The target is an esterase of the PHB depolymerase family from Alphaproteobacteria.

Target sequence: MFFEKYPSAVRAALLASALVAGPASADDQSGCGEEIPCNVDNGEYYIHLPENLDDSSPLGAIFYLHGHRGKAVNAIRNKGFQRMADDLGVAFVAVQGVNGTWSFPTAPRNLRDEPVFFDTVLSDLENRFGIDRDRTMLSGFSSGGFMTWYIACEDSDRFSGYAPIAGAFWEPLPDTCPAENPYLFHVHGTSDTVVPLAGRWLGGGKWKQGDVFESFDVWRRQNGLVEEQSQKLSDGNLECERWAPEEGLFELCLHTGGHSVEAKWIKRAWNELGTIKGWDRKS

Starting binder sequence: MEKLTKEELERAIALIKEFNPDFDLEKMDAFYIQMLVDKVLNKAIKNGDKEDYRIAEKFLDNYFPF

Predicted structure:
Amino acid sequence: MFFEKYPSAVRAALLASALVAGPASADDQSGCGEEIPCNVDNGEYYIHLPENLDDSSPLGAIFYLHGHRGKAVNAIRNKGFQRMADDLGVAFVAVQGVNGTWSFPTAPRNLRDEPVFFDTVLSDLENRFGIDRDRTMLSGFSSGGFMTWYIACEDSDRFSGYAPIAGAFWEPLPDTCPAENPYLFHVHGTSDTVVPLAGRWLGGGKWKQGDVFESFDVWRRQNGLVEEQSQKLSDGNLECERWAPEEGLFELCLHTGGHSVEAKWIKRAWNELGTIKGWDRKS
Amino acid sequence: MEKLTKEELERAIALIKEFNPDFDLEKMDAFYIQMLVDKVLNKAIKNGDKEDYRIAEKFLDNYFPF
Repeated sequence: MFFEKYPSAVRAALLASALVAGPASADDQSGCGEEIPCNVDNGEYYIHLPENLDDSSPLGAIFYLHGHRGKAVNAIRNKGFQRMADDLGVAFVAVQGVNGTWSFPTAPRNLRDEPVFFDTVLSDLENRFGIDRDRTMLSGFSSGGFMTWYIACEDSDRFSGYAPIAGAFWEPLPDTCPAENPYLFHVHGTSDTVVPLAGRWLGGGKWKQGDVFESFDVWRRQNGLVEEQSQKLSDGNLECERWAPEEGLFELCLHTGGHSVEAKWIKRAWNELGTIKGWDRKS
Repeated sequence: MEKLTKEELERAIALIKEFNPDFDLEKMDAFYIQMLVDKVLNKAIKNGDKEDYRIAEKFLDNYFPF
């Protein structure tokens, strides 16, 4: 038959199918960002690049770790976070937890080596988007706040600074942190009932969220400081205490609200970090 | 730990709906659910509603164990 004597059409159809199915652009990832996640070996992230990229300046990044059962795709779509990133001229990176959670040392489950995963993401950001690895801040809300504290404790040089919100260490608190002192800016609500400042028993008494003030005492003891040696300041509705050893800084800011995260608190932390580090101060 | 009974789940949802009538456990982002539960817990504390506090805390522990 005329069709069957035309192996070229069959081969062309198979070649066209192979071309369509086979080598989609080198990683199917060439368009990853806000709509399509960027994949790495052991997870995924979303990224929002600032509207007015300036090739003459290093591009920094804010990592955001969601709360329990959270989705990075919802964080990246948050207009408040996007506007924060645009105003600061930084990338906003929403990182996905495994099954909506983080595997910090005291966590109920160990589903991923999170320090290795964050290093993998940092390398991918540098290679794919030209992120300056020395201009990064790790932020996290709730269980993402727990994870932020444990990263800062393990290796404070992994990120330039840390902005945990509504979450700190779990019990048993570390006696000391292996890391040098972080640049850490913690925000917490005094009416928070999900992660209370004093901590909370979980799992019928199997686990306990630690006391936030005792979590700060880990840093103070490591530096020979006591609670009373703080600098006190007010910033809008935040009442803050700050300890500044010879290297590093750790700050606790309290508001009267409940369990929440606001882009303005992350923006504040970035601006404080940028001032300390001597970065560009476009606010 | 202890699972919510059907009655306890229905009460927890009703308490949450006092703050957001459109609450949908299956569709709403976990961030907003946590914020609503926090409001329920704070109201129960303010009013001395020990049973409502117990139910909301149990809901929190079942849905957000961390």

All structures and effects described here are computed predictions for the binding interface, not measurements.

## Design 1: Ile45→Thr

Could you tell me whether Ile45→Thr is likely to hurt the interaction with the target? Yes, it is predicted to hurt. In the binder's second helix, Ile45 only grazes the target's Thr193, and the smaller, more polar threonine makes no lasting contact. The starting binder remains the running best.

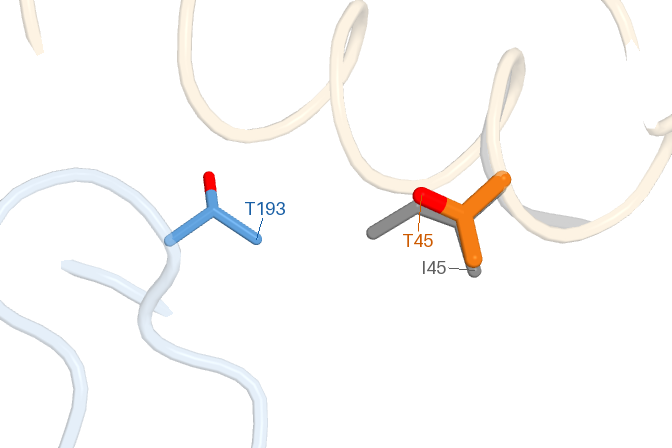
Ile45→Thr near Thr193, with the old side chain in gray, the new one in orange and target residues in blue. Throughout, dashed lines are the polar contacts of just the one model drawn; only those that persist from model to model count as bonds in the text.

## Design 2: Ala30→Gly

Is Ala30→Gly expected to increase affinity? Yes, a large increase is expected. Ala30, in the second helix, rests against the target's Arg69, whereas glycine forms a backbone-to-backbone hydrogen bond with it. The binder's Asp29 also gains contact with the target's Gly70 and a hydrogen bond to the Lys71 backbone. Removing the methyl group probably lets the main chains draw closer. This becomes the running best.

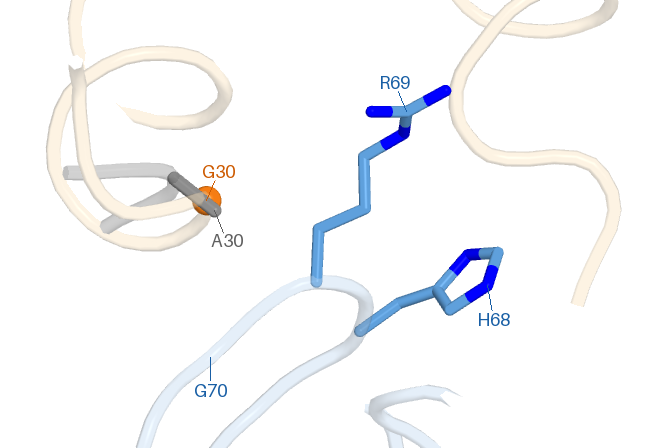
Ala30→Gly beside the target's His68, Arg69 and Gly70.

## Design 3: Phe31→Ser

What is the expected affinity change for Phe31→Ser? An increase. Phe31, in the second helix, lies against the target's Phe141 and Val261. Serine keeps the Phe141 contact and hydrogen-bonds to the target's Gly67 backbone, while the binder's Met35 now reaches Phe141 too. These gains apparently outweigh losses elsewhere, including hydrogen bonds from the binder's Gln34 to the target's Ser142 and His259. Ser31 joins the running best.

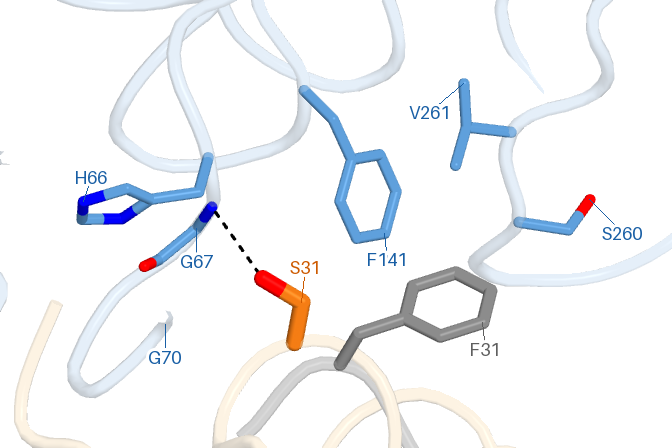
Phe31→Ser with the target's Gly67, Phe141 and Val261.

## Design 4: Leu60→Tyr

May I ask whether Leu60→Tyr is bad news for binding? Yes, the prediction is bad news. Leu60, in the third helix, touches the target's Val194. Tyrosine touches both Val194 and Arg200, and the binder's tail gains contacts with the target's His68 and Leu202. The contacts do not explain the decline, though a rigid ring may fit poorly here. Leu60 stays.

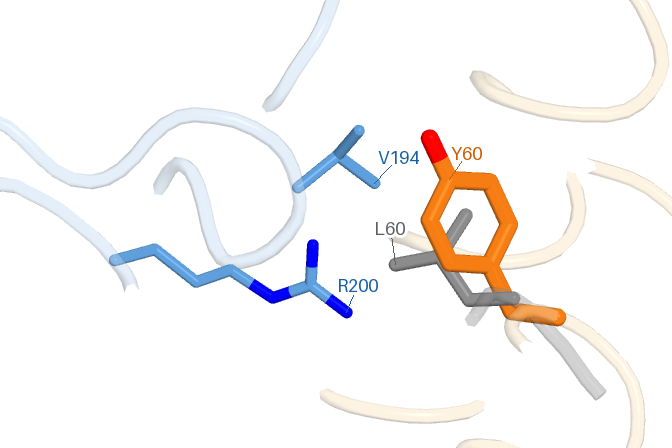
Leu60→Tyr beside the target's Val194 and Arg200.

## Design 5: Phe64→Tyr

True or false: Phe64→Tyr would outperform the running best in binding the target. False, it is predicted to underperform by a wide margin. Phe64, in the binder's tail loop, nestles against the target's His68 and Arg69, but tyrosine only brushes His68. The binder shifts position, and its Asp61 loses a salt bridge to the target's Arg200. The site may have no room for the added hydroxyl, and Phe64 is kept.

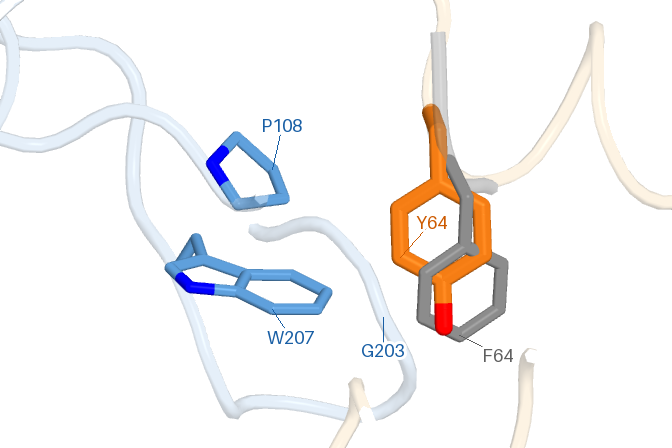
Phe64→Tyr, with the old binder laid onto the new pose, near the target's Pro108, Gly203 and Trp207.

## Design 6: Tyr63→Phe

I need a binder at least as good as the running best. Does Tyr63→Phe clear that bar? Yes, it is predicted to roughly match it. Tyr63, in the third helix, skims the target's His68 and Arg69. With phenylalanine, the backbone hydrogen-bonds to Arg69. The tie suggests that the hydroxyl contributes little, and the running best is unchanged.

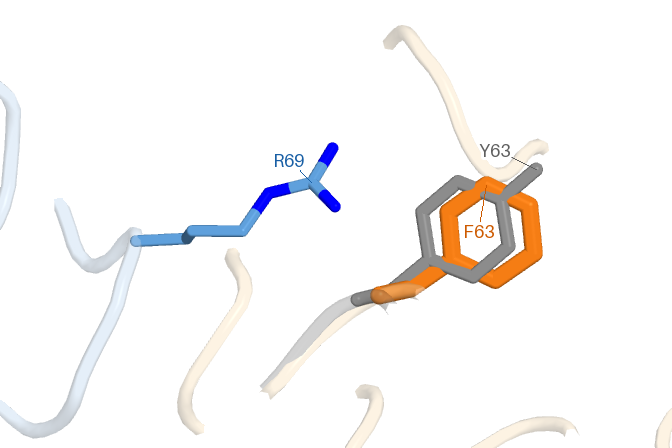
Tyr63→Phe next to the target's Arg69.

## Design 7: Leu60→Met

Would you mind telling me whether Leu60→Met is likely to hurt the interaction? No, the predicted interaction stays about the same. Methionine keeps leucine's contact with the target's Val194 and extends to Arg200. A flexible, nonpolar chain of similar size seems an adequate substitute, but reaching Arg200 brings no evident benefit. The running best keeps leucine.

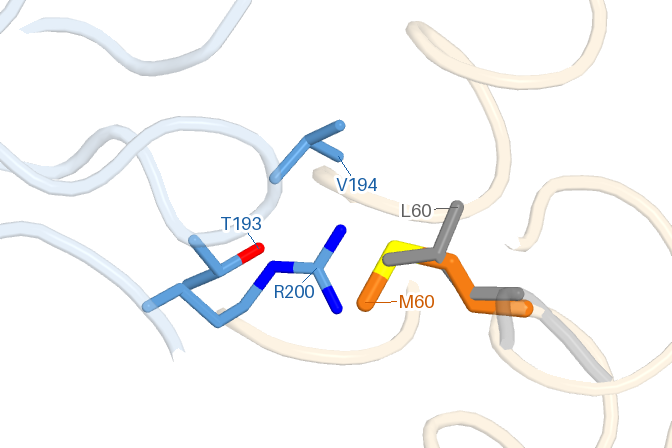
Leu60→Met with the target's Thr193, Val194 and Arg200.

## Design 8: Leu60→Ala

Is Leu60→Ala expected to raise affinity? No, a large decrease is expected. Alanine gives up leucine's contact with the target's Val194 and finds no stable replacement. Together with the tyrosine and methionine results, this suggests that position 60 needs a medium-sized nonpolar side chain. The mutation is dropped.

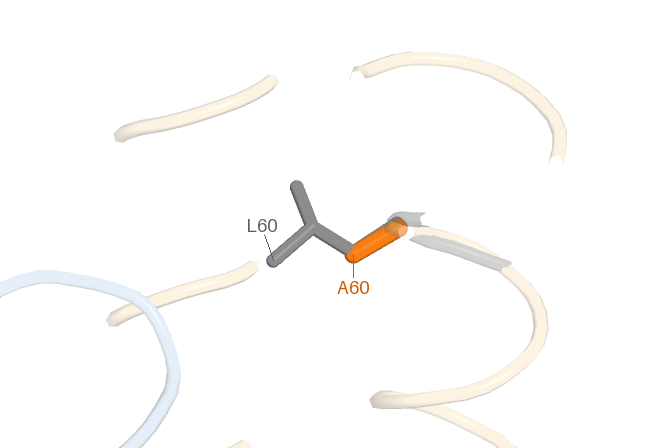
Leu60→Ala, with the old binder laid onto the new pose and no target residue close enough to be drawn.

## Design 9: Ser31→Ala, Tyr63→Lys and Pro65→Gln

What affinity change is expected from Ser31→Ala, Tyr63→Lys and Pro65→Gln together? A large decrease, with no reliable binding arrangement predicted. Alanine lacks the hydroxyl that Ser31 can offer the target's Gly67 backbone. Lysine brings a positive charge to a position near the target's Arg69, and glutamine replaces a rigid tail proline that grazes the target's His68 and Leu202. Any of these could be responsible, and none is carried forward.

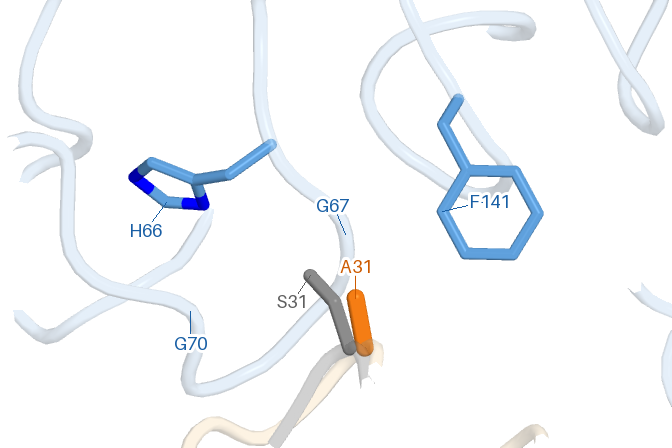
Ser31→Ala, with the variant laid onto the earlier design's pose, near the target's Gly67 and Phe141.

## Design 10: Met35→His

If you don't mind my asking, is Met35→His bad news for binding? Yes, the prediction is very bad news. Met35, in the second helix, fits against the target's Phe141 and Ser260. With histidine, the binder cannot be placed with confidence. A stiff, polar ring plausibly fails to fill the space that pliable methionine occupies, so Met35 stays.

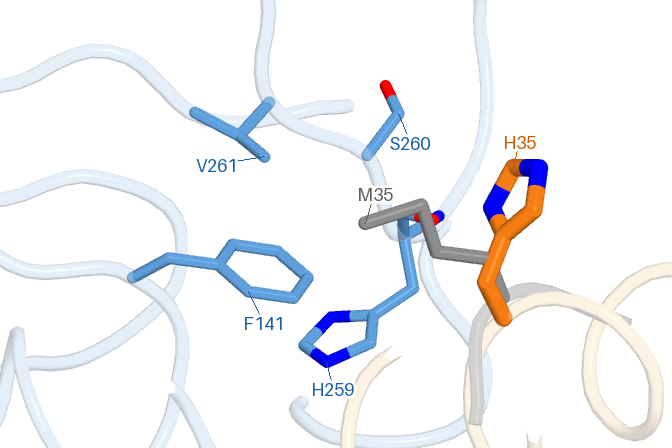
Met35→His, with the variant laid onto the earlier design's pose, near the target's Phe141, His259, Ser260 and Val261.

## Design 11: Pro65→Arg

True or false: Pro65→Arg would bind better than the running best. False, it is predicted to do far worse, and its placement is uncertain. Pro65 makes only glancing contact with the target's His68 and Leu202, which hardly explains so large a loss. Proline may hold the tail in shape, or arginine may be repelled by the target's nearby Arg109. Proline is retained.

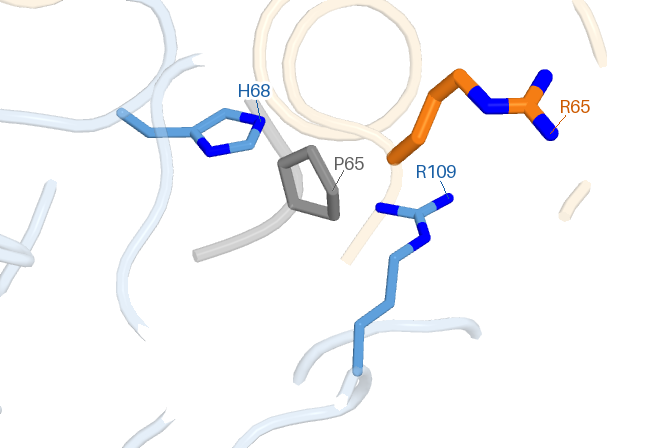
Pro65→Arg, with the variant laid onto the earlier design's pose, near the target's His68 and Arg109.

## Design 12: Phe66→Tyr

Does Phe66→Tyr meet the standard of the running best? Yes, the two are predicted to be about equal. The binder's terminal Phe66 sits among the target's His68, Thr101, Pro108 and Trp170. Tyrosine keeps these contacts, reaches Phe104 and hydrogen-bonds to Thr101. The new bond may only repay the cost of taking the hydroxyl out of water. The running best keeps Phe66.

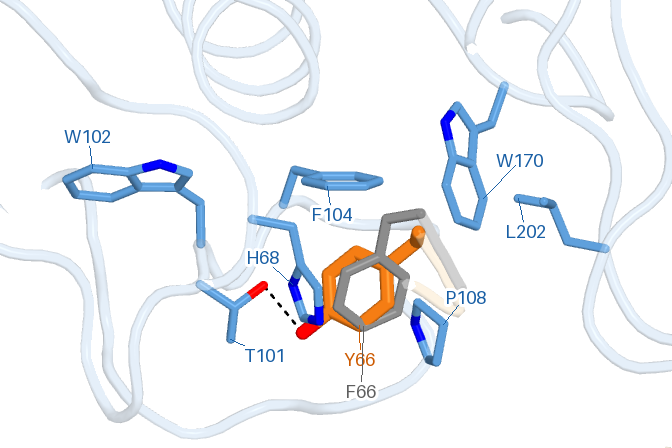
Phe66→Tyr among the target's His68, Thr101, Phe104, Pro108 and Trp170.

## Design 13: Asp29→Gln, Ser31→Trp and Tyr63→Glu

Could you say whether combining Asp29→Gln, Ser31→Trp and Tyr63→Glu is likely to hurt the interaction? Yes, it is predicted to hurt badly. Gln29, in the loop before the second helix, still touches the target's Asn74 but loses aspartate's hydrogen bonds to Asn74 and the Lys71 backbone. Trp31 touches the target's Phe141 without serine's bond to Gly67, and the binder's Gly30 loses its backbone bond to Arg69.

The binder's Glu63 and Glu57 do gain salt bridges to the target's Arg69 and Arg200, respectively. The lost hydrogen bonds probably matter more, though no single mutation can be blamed. The running best stands.

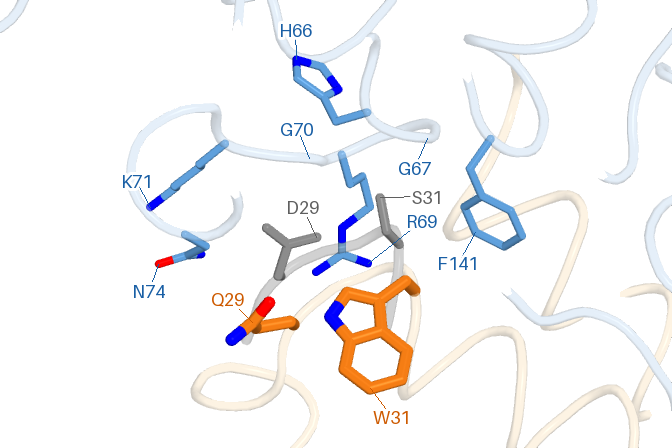
Asp29→Gln and Ser31→Trp with the target's Gly67, Arg69, Lys71, Asn74 and Phe141.

## Design 14: Gly30→Gln

Should Gly30→Gln be expected to increase affinity? No, a steep drop is expected. Glutamine leans on the target's Arg69 in place of glycine's backbone hydrogen bond. The binder's Ser31 loses hold of the target's Gly67 and Phe141, and its Gln34 loses a bond to the His68 backbone. The side chain seems to wedge the helix away from this target loop. Gly30 stays.

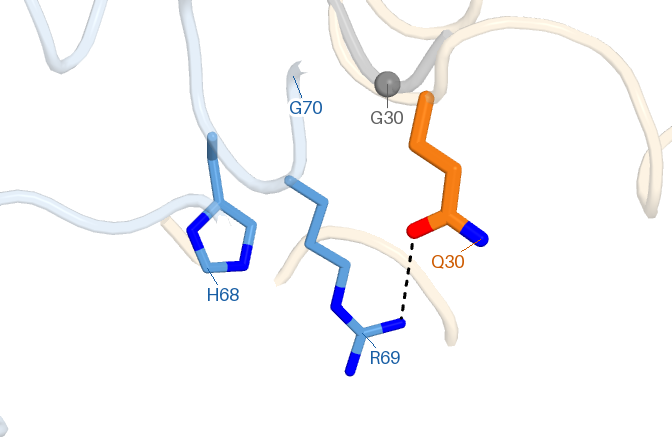
Gly30→Gln beside the target's His68, Arg69 and Gly70.

## Design 15: Gly30→Arg

What is the expected affinity change for Gly30→Arg? A large decrease, with no dependable model of the complex. Arginine puts bulk and positive charge where glycine's backbone bonds to the target's Arg69. Since uncharged alanine and glutamine also trail glycine, crowding is the likely shared cause, perhaps worsened here by repulsion. Glycine is kept.

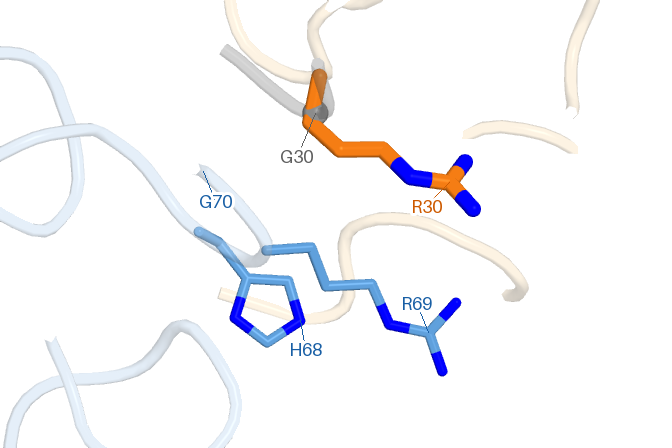
Gly30→Arg, with the variant laid onto the earlier design's pose, beside the target's His68, Arg69 and Gly70.

## Design 16: Gln34→Leu, Glu57→Lys and Tyr63→Glu

May I ask whether Gln34→Leu, Glu57→Lys and Tyr63→Glu together are bad news for binding? No, the prediction is good news. In the second helix, Leu34 trades glutamine's hydrogen bond to the target's His68 backbone for nonpolar contact with Val194. In the third, Glu63 replaces tyrosine's light touch with a salt bridge and a backbone hydrogen bond to the target's Arg69. Lys57 sits near the target's like-charged Arg200, where glutamate had no consistent contact.

The tail also adjusts: Pro65 gains a backbone bond with the target's Gly203, and Phe66 exchanges Trp170 for Trp207. Leu34 and Glu63 look chemically favorable, but no mutation is tested alone. All three enter the running best.

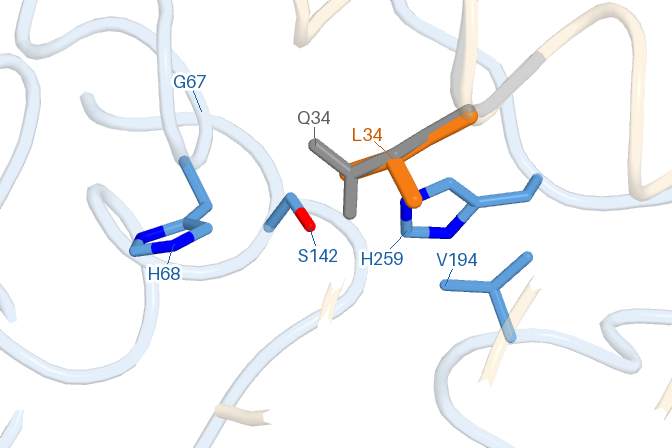
Gln34→Leu with the target's Gly67, His68, Ser142, Val194 and His259.

## The overall best design

Design 16 is the overall best, with predicted binding far better than that of the starting binder. It carries Ala30→Gly, Phe31→Ser, Gln34→Leu, Glu57→Lys and Tyr63→Glu.

Final binder sequence: MEKLTKEELERAIALIKEFNPDFDLEKMDGSYILMLVDKVLNKAIKNGDKEDYRIAKKFLDNEFPF

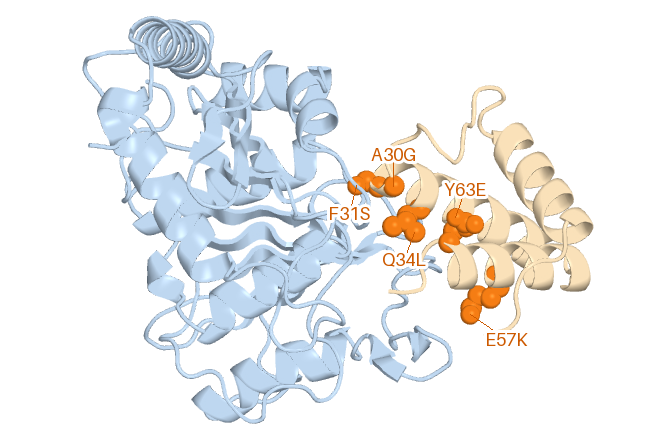
The final complex, with the target in pale blue, the binder in pale orange and side chains that differ from the start as orange spheres.

## What this target wants from a binder

The predictions favor a close, hydrogen-bonded approach to the target's loop from Gly67 to Lys71, made by the binder's Asp29, Gly30 and Ser31. Glycine beats every alternative tried at position 30, and small, polar serine beats phenylalanine at 31.

They also favor well-fitted nonpolar side chains: methionine at 35 against the target's Phe141, leucine or methionine at 60 against Val194, and isoleucine over threonine at 45. The tail does best with phenylalanine at 64, proline at 65 and either phenylalanine or tyrosine at 66. Leu34 and Glu63 are supported only in combination with Lys57.

The binder's Asp38 and Asn42 hydrogen-bond to the target's loops around Ser191, Thr193 and His259, and its Asp61 pairs with Arg200, though none is mutated here. The predictions argue against a side chain at 30, histidine at 35, alanine or tyrosine at 60, tyrosine at 64 and arginine at 65. Extra contacts alone do not ensure better predicted binding.